Researcher: The target is an archaeal DUF3303 domain-containing protein, possibly just one domain of it.

Its sequence is: MRIYVYDVKAEHSSNPRRVKFFKELFGYAYKWKNKEGKTLKGQKLGLVDFYGCDRAGDSAILVQDEHAEVFNAFFKKYKDIVKCRVFVVVEEENI

The starting minibinder, 91 residues long, is: GDKYYIAAHYAEGDDGELYLVIVLARIDEEGSVDELKAYPLPISDENFEEKVREVVEELKEQAEEEEFSGSISESVEDIVEAALKLAEEAQ

Co-folded model of the target and the binder:
């Protein structure tokens, strides 16, 4: 298991790609109308949902080793606006 | 290569009714998510479990055989079980 600790670079806090980064990683709220004209609101899924990632904090996610390749590529795609440190987890203690 | 997933999430109607939205998604090697299909089902539907199964079967067939030539590694039974568990937690 690996922990990804990330932070948006301060000079990019207003960058539009910041919103795209969070939407792709965590999903986003959206609204639509169904065939009967009812307004529905829901939550589109992000990478953490499809790969079953736990949150370790506000800016930290736990990723199973078998999914590391896609997450490494994802954070590399955003490396111009997001700094990320990856740690190999040896042991997790539940206290 | 692209990978295909069937997953579910909640939605709420403007009347407060809860829906399970079953989606077919494609995720590329860089983590871009493309939601290809989405099927909202009211959780209160009297045939809810049967309809969940029908949607999951249809989406797996579409992914593997018809439009996308993708492979979904999870079985229909595992996907349906996860979806029904999610719906139960909403109630």
């Amino acid at each position: 298991m690996r922990i990804y600790v990330y932070d948006v670079k301060a000079e990019h806090s207003s960058n539009p790609r910041r919103v795209k980064f969070f939407k792709e990683l965590f999903g986003y709220a959206y609204k639509w109308k169904n065939k009967e004209g009812k307004t529905l609101k829901g939550q589109k899924l992000g990478l953490v949902d499809f790969y079953g990632c736990d949150r370790a904090g506000d800016s930290a996610i736990l990723v199973q080793d078998e999914h590391a390749e896609v997450f490494n590529a994802f954070f590399k795609k955003y490396k111009d606006i997001v700094k990320c440190r990856v740690f190999v987890v040896v042991e997790e203690e539940n206290i | 290569g692209d990978k295909y997933y069937i997953a579910a999430h909640y939605a709420e109607g403007d009347d407060g009714e809860l829906y399970l939205v079953i989606v077919l998604a494609r995720i590329d090697e860089e983590g871009s998510v493309d939601e290809l299909k989405a099927y909202p089902l009211p959780i209160s539907d009297e045939n809810f479990e049967e309809k969940v199964r029908e949607v999951v079967e249809e989406l797996k067939e579409q992914a593997e055989e018809e439009e996308f030539s993708g492979s979904i590694s999870e079985s229909v039974e595992d996907i349906v079980e996860a979806a029904l568990k999610l719906a139960e937690e909403a109630q």

What is the site like?

Modeller: The target offers a hydrophobic patch around L45, L47, F50 and Y51, with K77 on a nearby helix. Its strands present aromatic Y30 and W32 and a stretch from K38 to K41. The binder meets these with three strands and their loops. All structures and binding changes here are computed, not measured.

Researcher: What happens with H9N, A11V, D14Q and I27W in the binder?

Modeller: The modelled interface deteriorates sharply. In the parent sequence, H9 hydrogen-bonds to target Y30, A11 touches target W32, D14 pairs with the backbone of target T39, and I27 covers the hydrophobic patch. The mutant has no reliable placement, and no single mutation can be blamed.

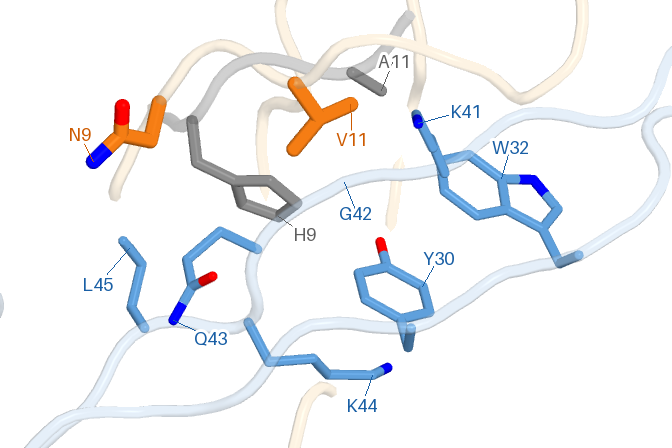
H9N and A11V overlaid on the earlier pose near target Y30, W32 and Q43, with old side chains gray, new ones orange and target residues blue. Each close-up shows one of several predicted models, with close polar atoms joined by dashes; the text counts only contacts that most of the models share.

Researcher: And A7L, E12M, E29K and E30D?

Modeller: They are predicted to weaken binding greatly. Binder A7 originally lies against target F50, while E12 and E30 hydrogen-bond through their backbones to target K41 and K77. Binder E29 is peripheral. Leucine might crowd the phenylalanine, but the new arrangement is too uncertain to tell.

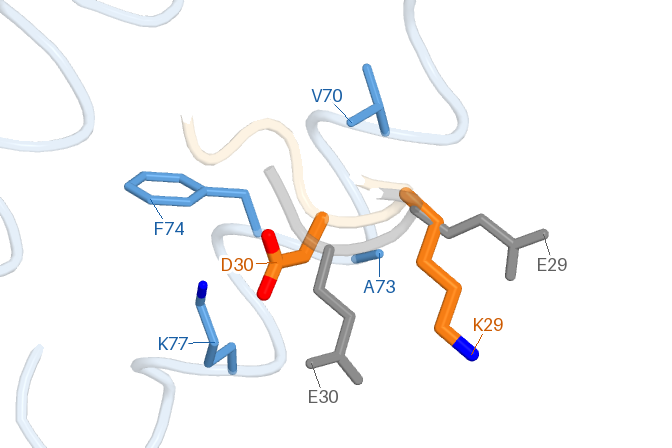
E30D and E29K overlaid on the earlier pose, beside target V70, A73 and K77.

Researcher: What about Y5W, E17Y, I27L and V33I?

Modeller: This set is predicted to impair binding severely, leaving no trustworthy pose. Binder Y5, I27 and V33 all normally meet target F50, so much of that packing is reshaped at once. Tyrosine also lacks the charge that pairs binder E17 with target K38.

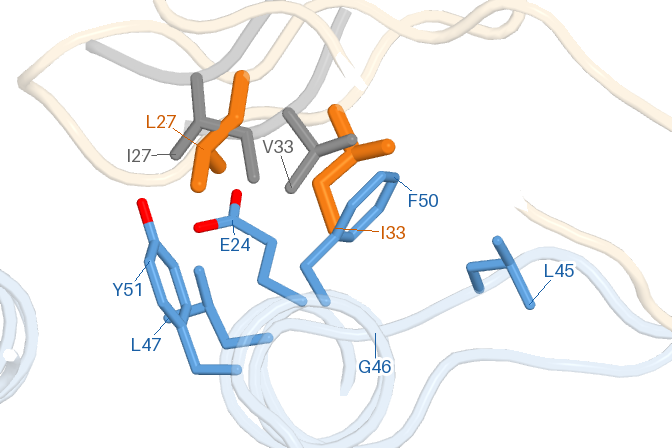
V33I and I27L with target L47, F50 and Y51.

Researcher: How do A25W and I27F fare on the second strand?

Modeller: The modelled interface deteriorates badly. In the parent sequence, A25 touches target F50, and I27 spans target L47, F50 and Y51. The aromatic replacements may be too bulky here, though their contacts cannot be assigned.

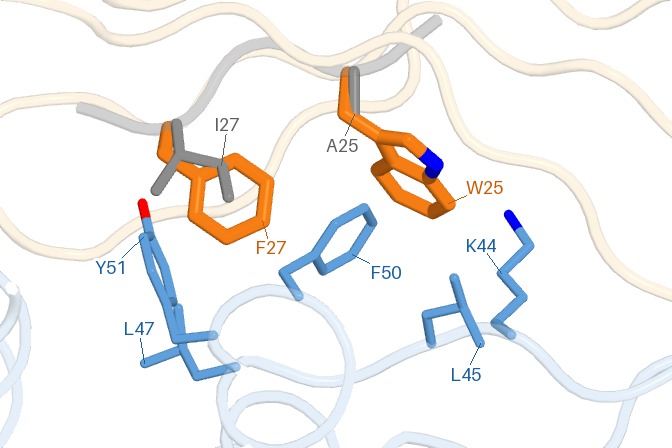
I27F and A25W near target L47, F50 and Y51.

Researcher: And V21L alone?

Modeller: It is predicted to weaken binding substantially. Leucine still touches target W32, as valine does, but binder H9 loses its hydrogen bond to target Y30. The longer side chain may disturb the fit around these neighbouring aromatics.

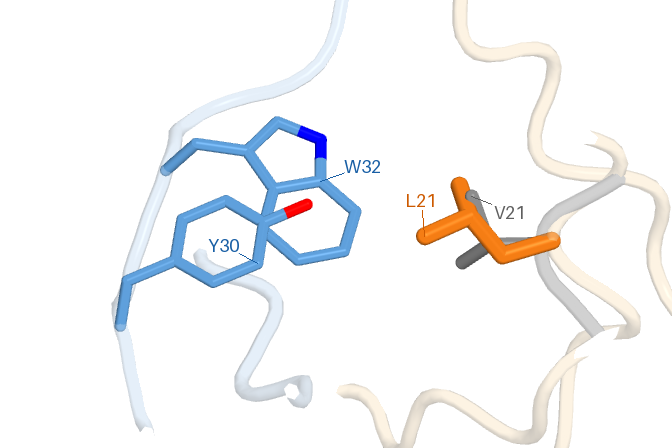
V21L beside target Y30 and W32.

Researcher: What does the loop mutation E30L do?

Modeller: The modelled interface is essentially unchanged, and the mutation is not kept. Packing against target K77 goes, but the hydrogen bond to it survives. That bond uses the binder's backbone, which probably explains the tolerance.

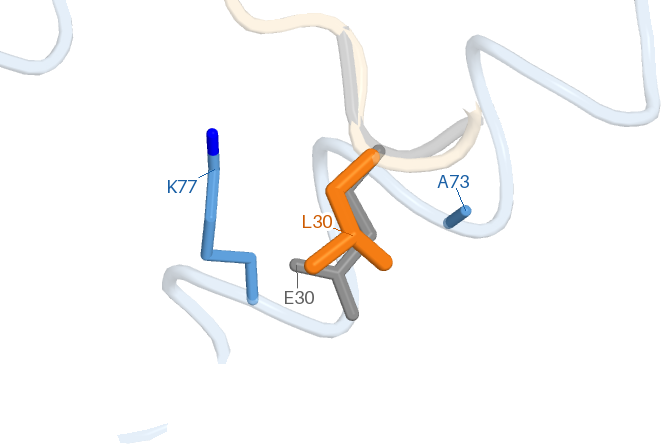
E30L with target A73 and K77.

Researcher: How about E17D with A25G?

Modeller: Together they are predicted to impair binding heavily, and the binder's placement becomes unclear. Shorter aspartate may struggle to keep the salt bridge to target K38. Glycine removes the methyl group touching target F50 and may loosen the strand.

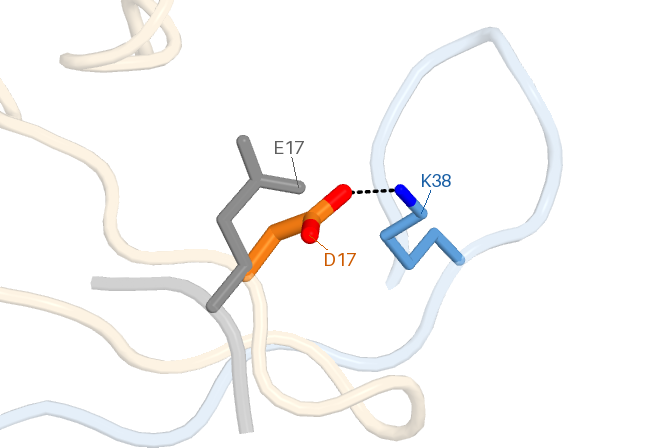
E17D beside target K38.

Researcher: What if A7V accompanies V21L?

Modeller: The modelled interface again deteriorates greatly. Binder V7 reaches target L45 as well as F50, and binder E35 gains packing against target K44. Binder L21 still meets target W32, but the hydrogen bond to target Y30 disappears, as with V21L alone. The added contacts apparently cannot compensate.

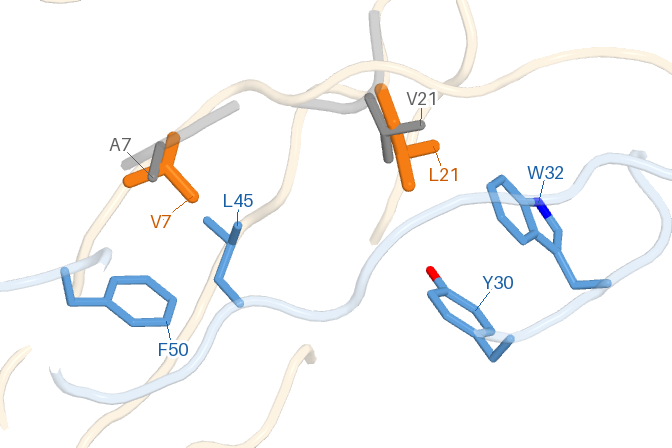
A7V and V21L with target Y30, W32, L45 and F50.

Researcher: And I27V with E30G?

Modeller: The pair is predicted to weaken binding. Binder V27 retains target Y51 but no longer reaches L47 or F50, while binder G30 keeps the backbone bond to target K77. Lost hydrophobic coverage seems the likelier cause, although glycine's flexibility could contribute.

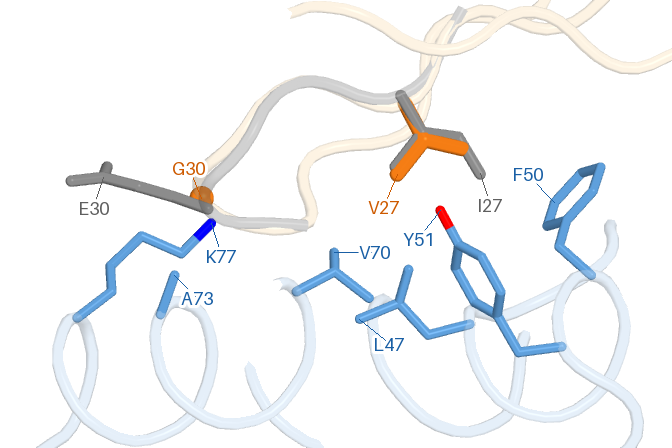
I27V and E30G near target L47, F50, Y51 and K77.

Researcher: What does G13A do in the first strand?

Modeller: It is predicted to strengthen binding and joins the parent sequence. Glycine only grazes target T39 and L40, and alanine also brushes K38. Elsewhere, binder H9 gains packing against target Y30, while binder Y19 loses its hydrogen bond to target K38 and binder P40 leaves target L40. These contacts give no clear explanation; alanine may steady the backbone.

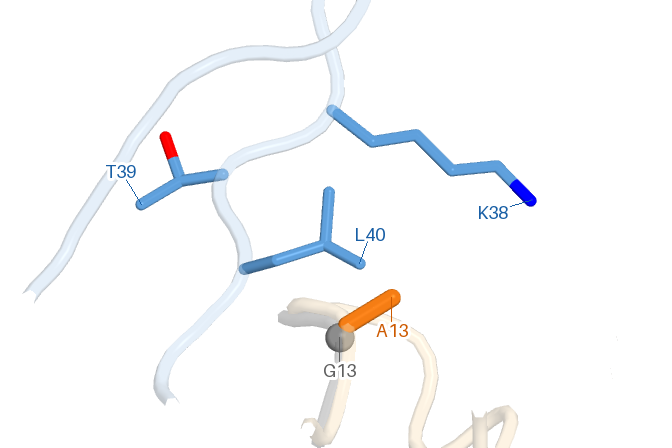
G13A beside target K38, T39 and L40.

Researcher: On that background, what about Y5V, E12A, D15E and E30V?

Modeller: The modelled interface deteriorates steeply, with no dependable pose. Valine cannot reproduce binder Y5's hydrogen bond to target Y51 and offers less surface to target F50. D15E could also disturb a salt bridge to target K38, but the effects are inseparable.

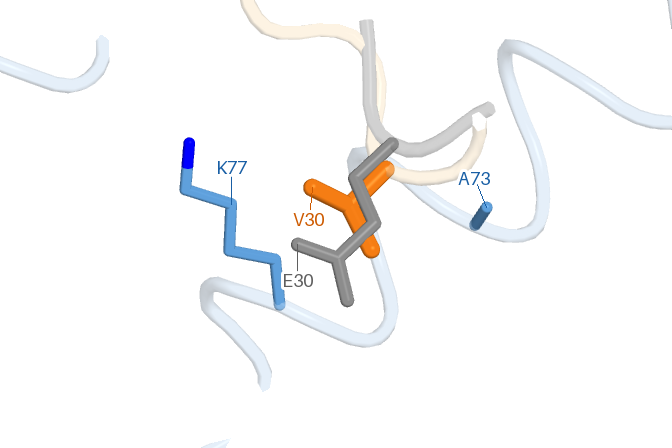
E30V with target A73 and K77.

Researcher: And D14H, E17H, A25W and E30Y?

Modeller: They are predicted to impair binding severely. The binder gives up acidic side chains near target K38 and K77, and tryptophan replaces the small alanine against target F50. Lost attraction and crowding are both plausible, but the geometry is unresolved.

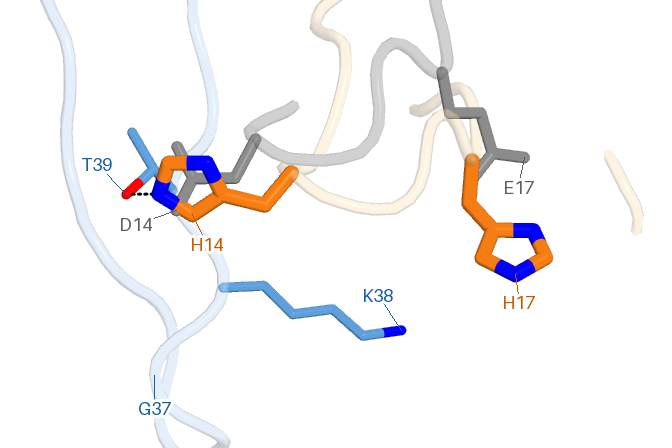
D14H and E17H near target K38 and T39.

Researcher: What comes of H9S with V33I?

Modeller: The modelled interface improves, and both are carried forward. Binder S9 gives up histidine's contacts with target Y30, hydrogen-bonds to the backbone of target Q43 and still touches L45. On the third strand, isoleucine extends valine's contact with target F50 to G46 and L47, and binder V23 now meets F50 too. Fuller hydrophobic coverage may help, though neither mutation is isolated.

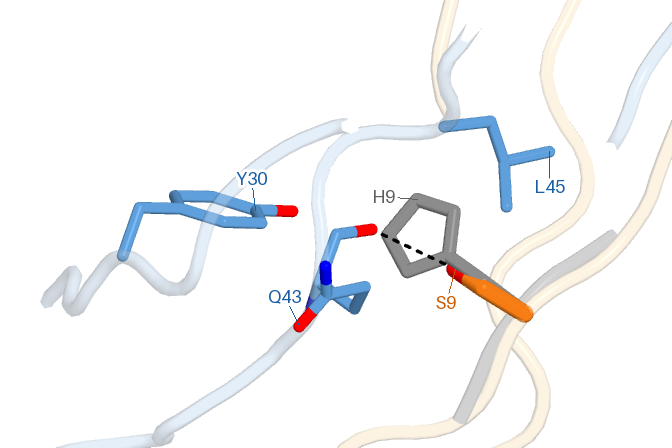
H9S with target Y30, Q43 and L45.

Researcher: How about E12L, A13L, D14M and E35K?

Modeller: This mutant is predicted to weaken binding drastically and cannot be placed reliably. In the parent sequence, E12 and D14 pair with the backbone of target K41 and T39, and A13 rests against target K38. Hydrophobic replacements might upset that pairing, while E35K turns a salt bridge with target K44 into potential repulsion.

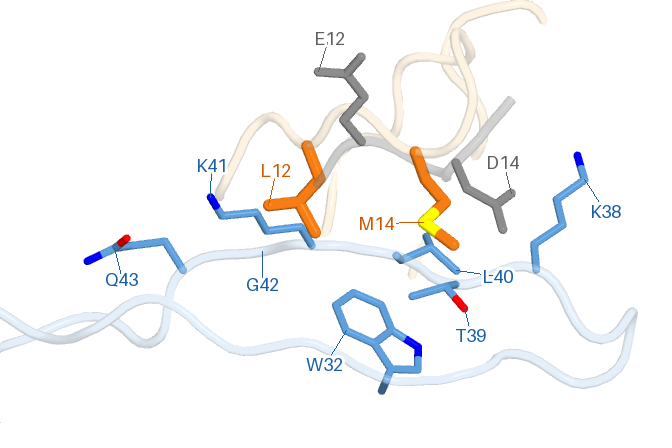
E12L and D14M overlaid on the earlier pose, near target T39, L40 and K41.

Researcher: And A11S, E12K, E17K and E30Q?

Modeller: Here the modelled interface deteriorates greatly. Serine makes the contact with target W32 more polar, and E17K reverses the charge facing target K38. With no credible pose, I can only infer that so positive a shift suits this lysine-rich stretch poorly.

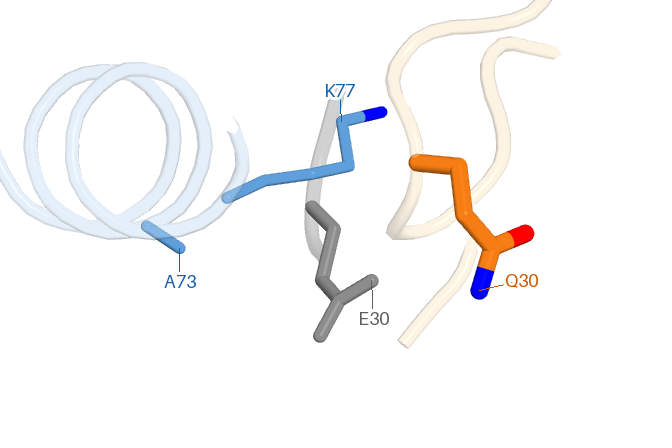
E30Q overlaid on the earlier pose, beside target A73 and K77.

Researcher: What about D14L, E17Q, V21A and E30K?

Modeller: These are predicted to impair binding strongly, leaving the new contacts unknown. Glutamine cannot form the salt bridge to target K38, alanine offers target W32 less surface, and lysine could repel target K77.

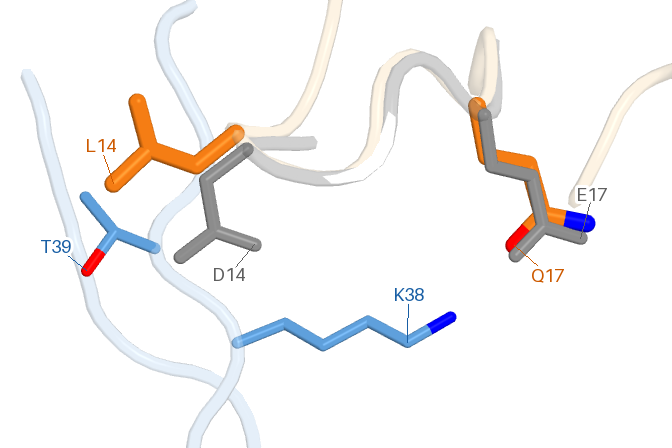
D14L and E17Q overlaid on the earlier pose, near target K38 and T39.

Researcher: How do Y5R, Y10N, A38R and E77D fare?

Modeller: They are predicted to improve binding, and all enter the parent sequence. Binder R5 preserves tyrosine's packing against target F50 and Y51, but hydrogen-bonds to the F50 backbone instead of Y51. Binder position 38, previously without a stable contact, now lies against target Y30 and W32 and bonds to the Q43 backbone, despite the like charge of target K44 nearby. Arginine's long stem and polar tip plausibly suit both places, though credit cannot be divided.

Binder N10 stays marginal and D77, on a helix, has no lasting contact. Binder V23 gains target L45 and P40 regains target L40, while A11 loses target W32. Binder S9 trades its earlier contacts for packing against target Q43.

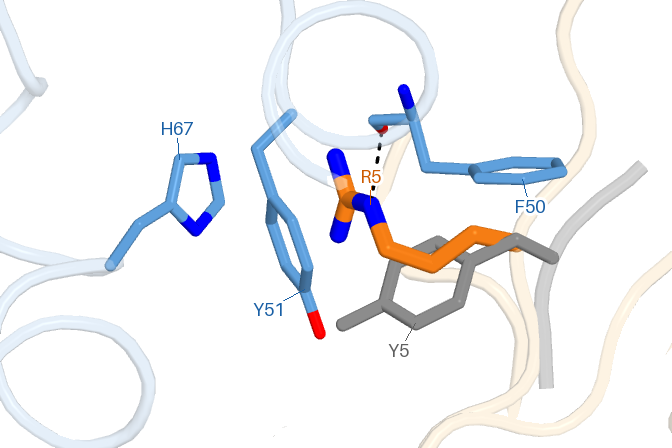
Y5R with target F50, Y51 and H67.

Researcher: And D28N?

Modeller: Predicted binding stays about the same, so D28 remains. Either residue only skims target V70, suggesting that this charge matters little.

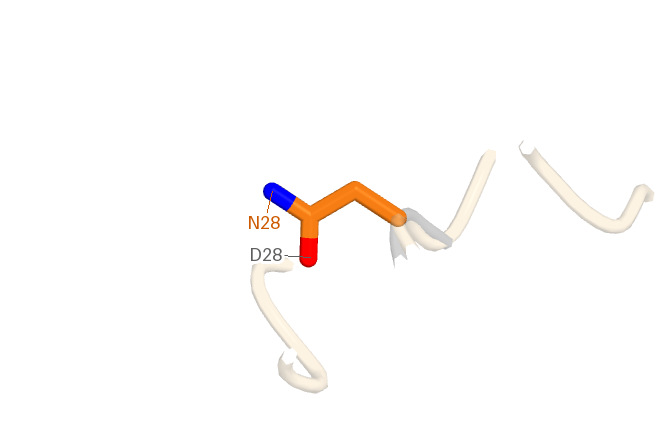
D28N, with no target residue close enough to be drawn.

Researcher: What about R5Y, Y19F, G31D and I33F?

Modeller: The modelled interface deteriorates severely, without a convincing pose. In the parent sequence, R5 bonds to the target's F50 backbone, Y19 touches target L40, and G31 and I33 sit by target L47. Aspartate could bring an unwelcome charge to that patch and F33 could overfill it, but neither is tested alone.

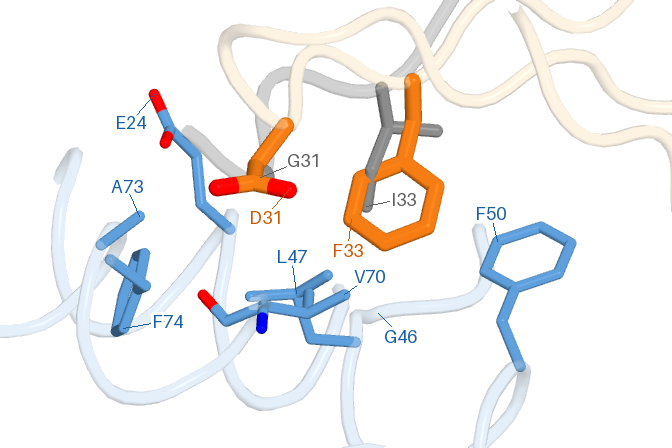
I33F and G31D near target G46, L47, F50 and V70.

Researcher: Which design comes out best overall?

Modeller: The one carrying Y5R, H9S, Y10N, G13A, V33I, A38R and E77D, which together are predicted to strengthen binding greatly over the start, with a confidently modelled interface.

Its sequence is: GDKYRIAASNAEADDGELYLVIVLARIDEEGSIDELKRYPLPISDENFEEKVREVVEELKEQAEEEEFSGSISESVDDIVEAALKLAEEAQ

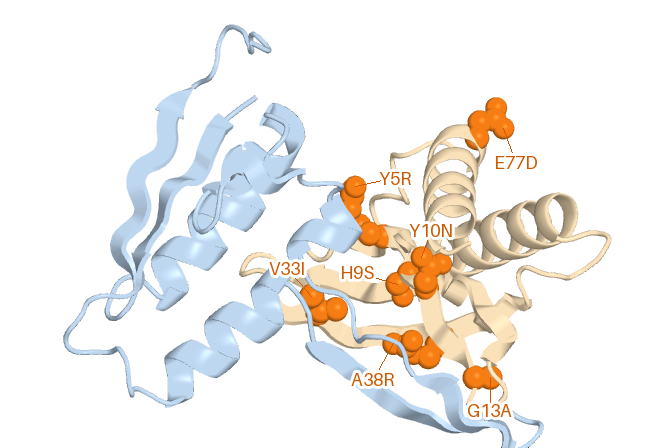
The final complex, with the target pale blue, the binder pale orange and side chains that differ from the start as orange spheres.

Researcher: So what does this target want from a binder?

Modeller: The predictions favor closely fitted coverage of target F50 and its neighbours: small alanines at binder positions 7 and 25, valine at 23, and isoleucines at 27 and 33. Arginines at 5 and 38, favored as part of a group, combine packing with hydrogen bonds to the target backbone, and serine fits at 9.

Along the target's strands, they favor backbone pairing through binder E12 and D14 with alanine between, binder V21 against target W32, and binder Y19 and P40 against target L40. Acidic residues belong at binder 15 and 17, facing target K38, and at 35, facing target K44.

They argue against leucine at binder 21. Less certainly, since those mutations come in combinations, they also disfavor shortening 27, large aromatics at 25, 27 or 33, and removing or reversing the charges paired with the target's lysines.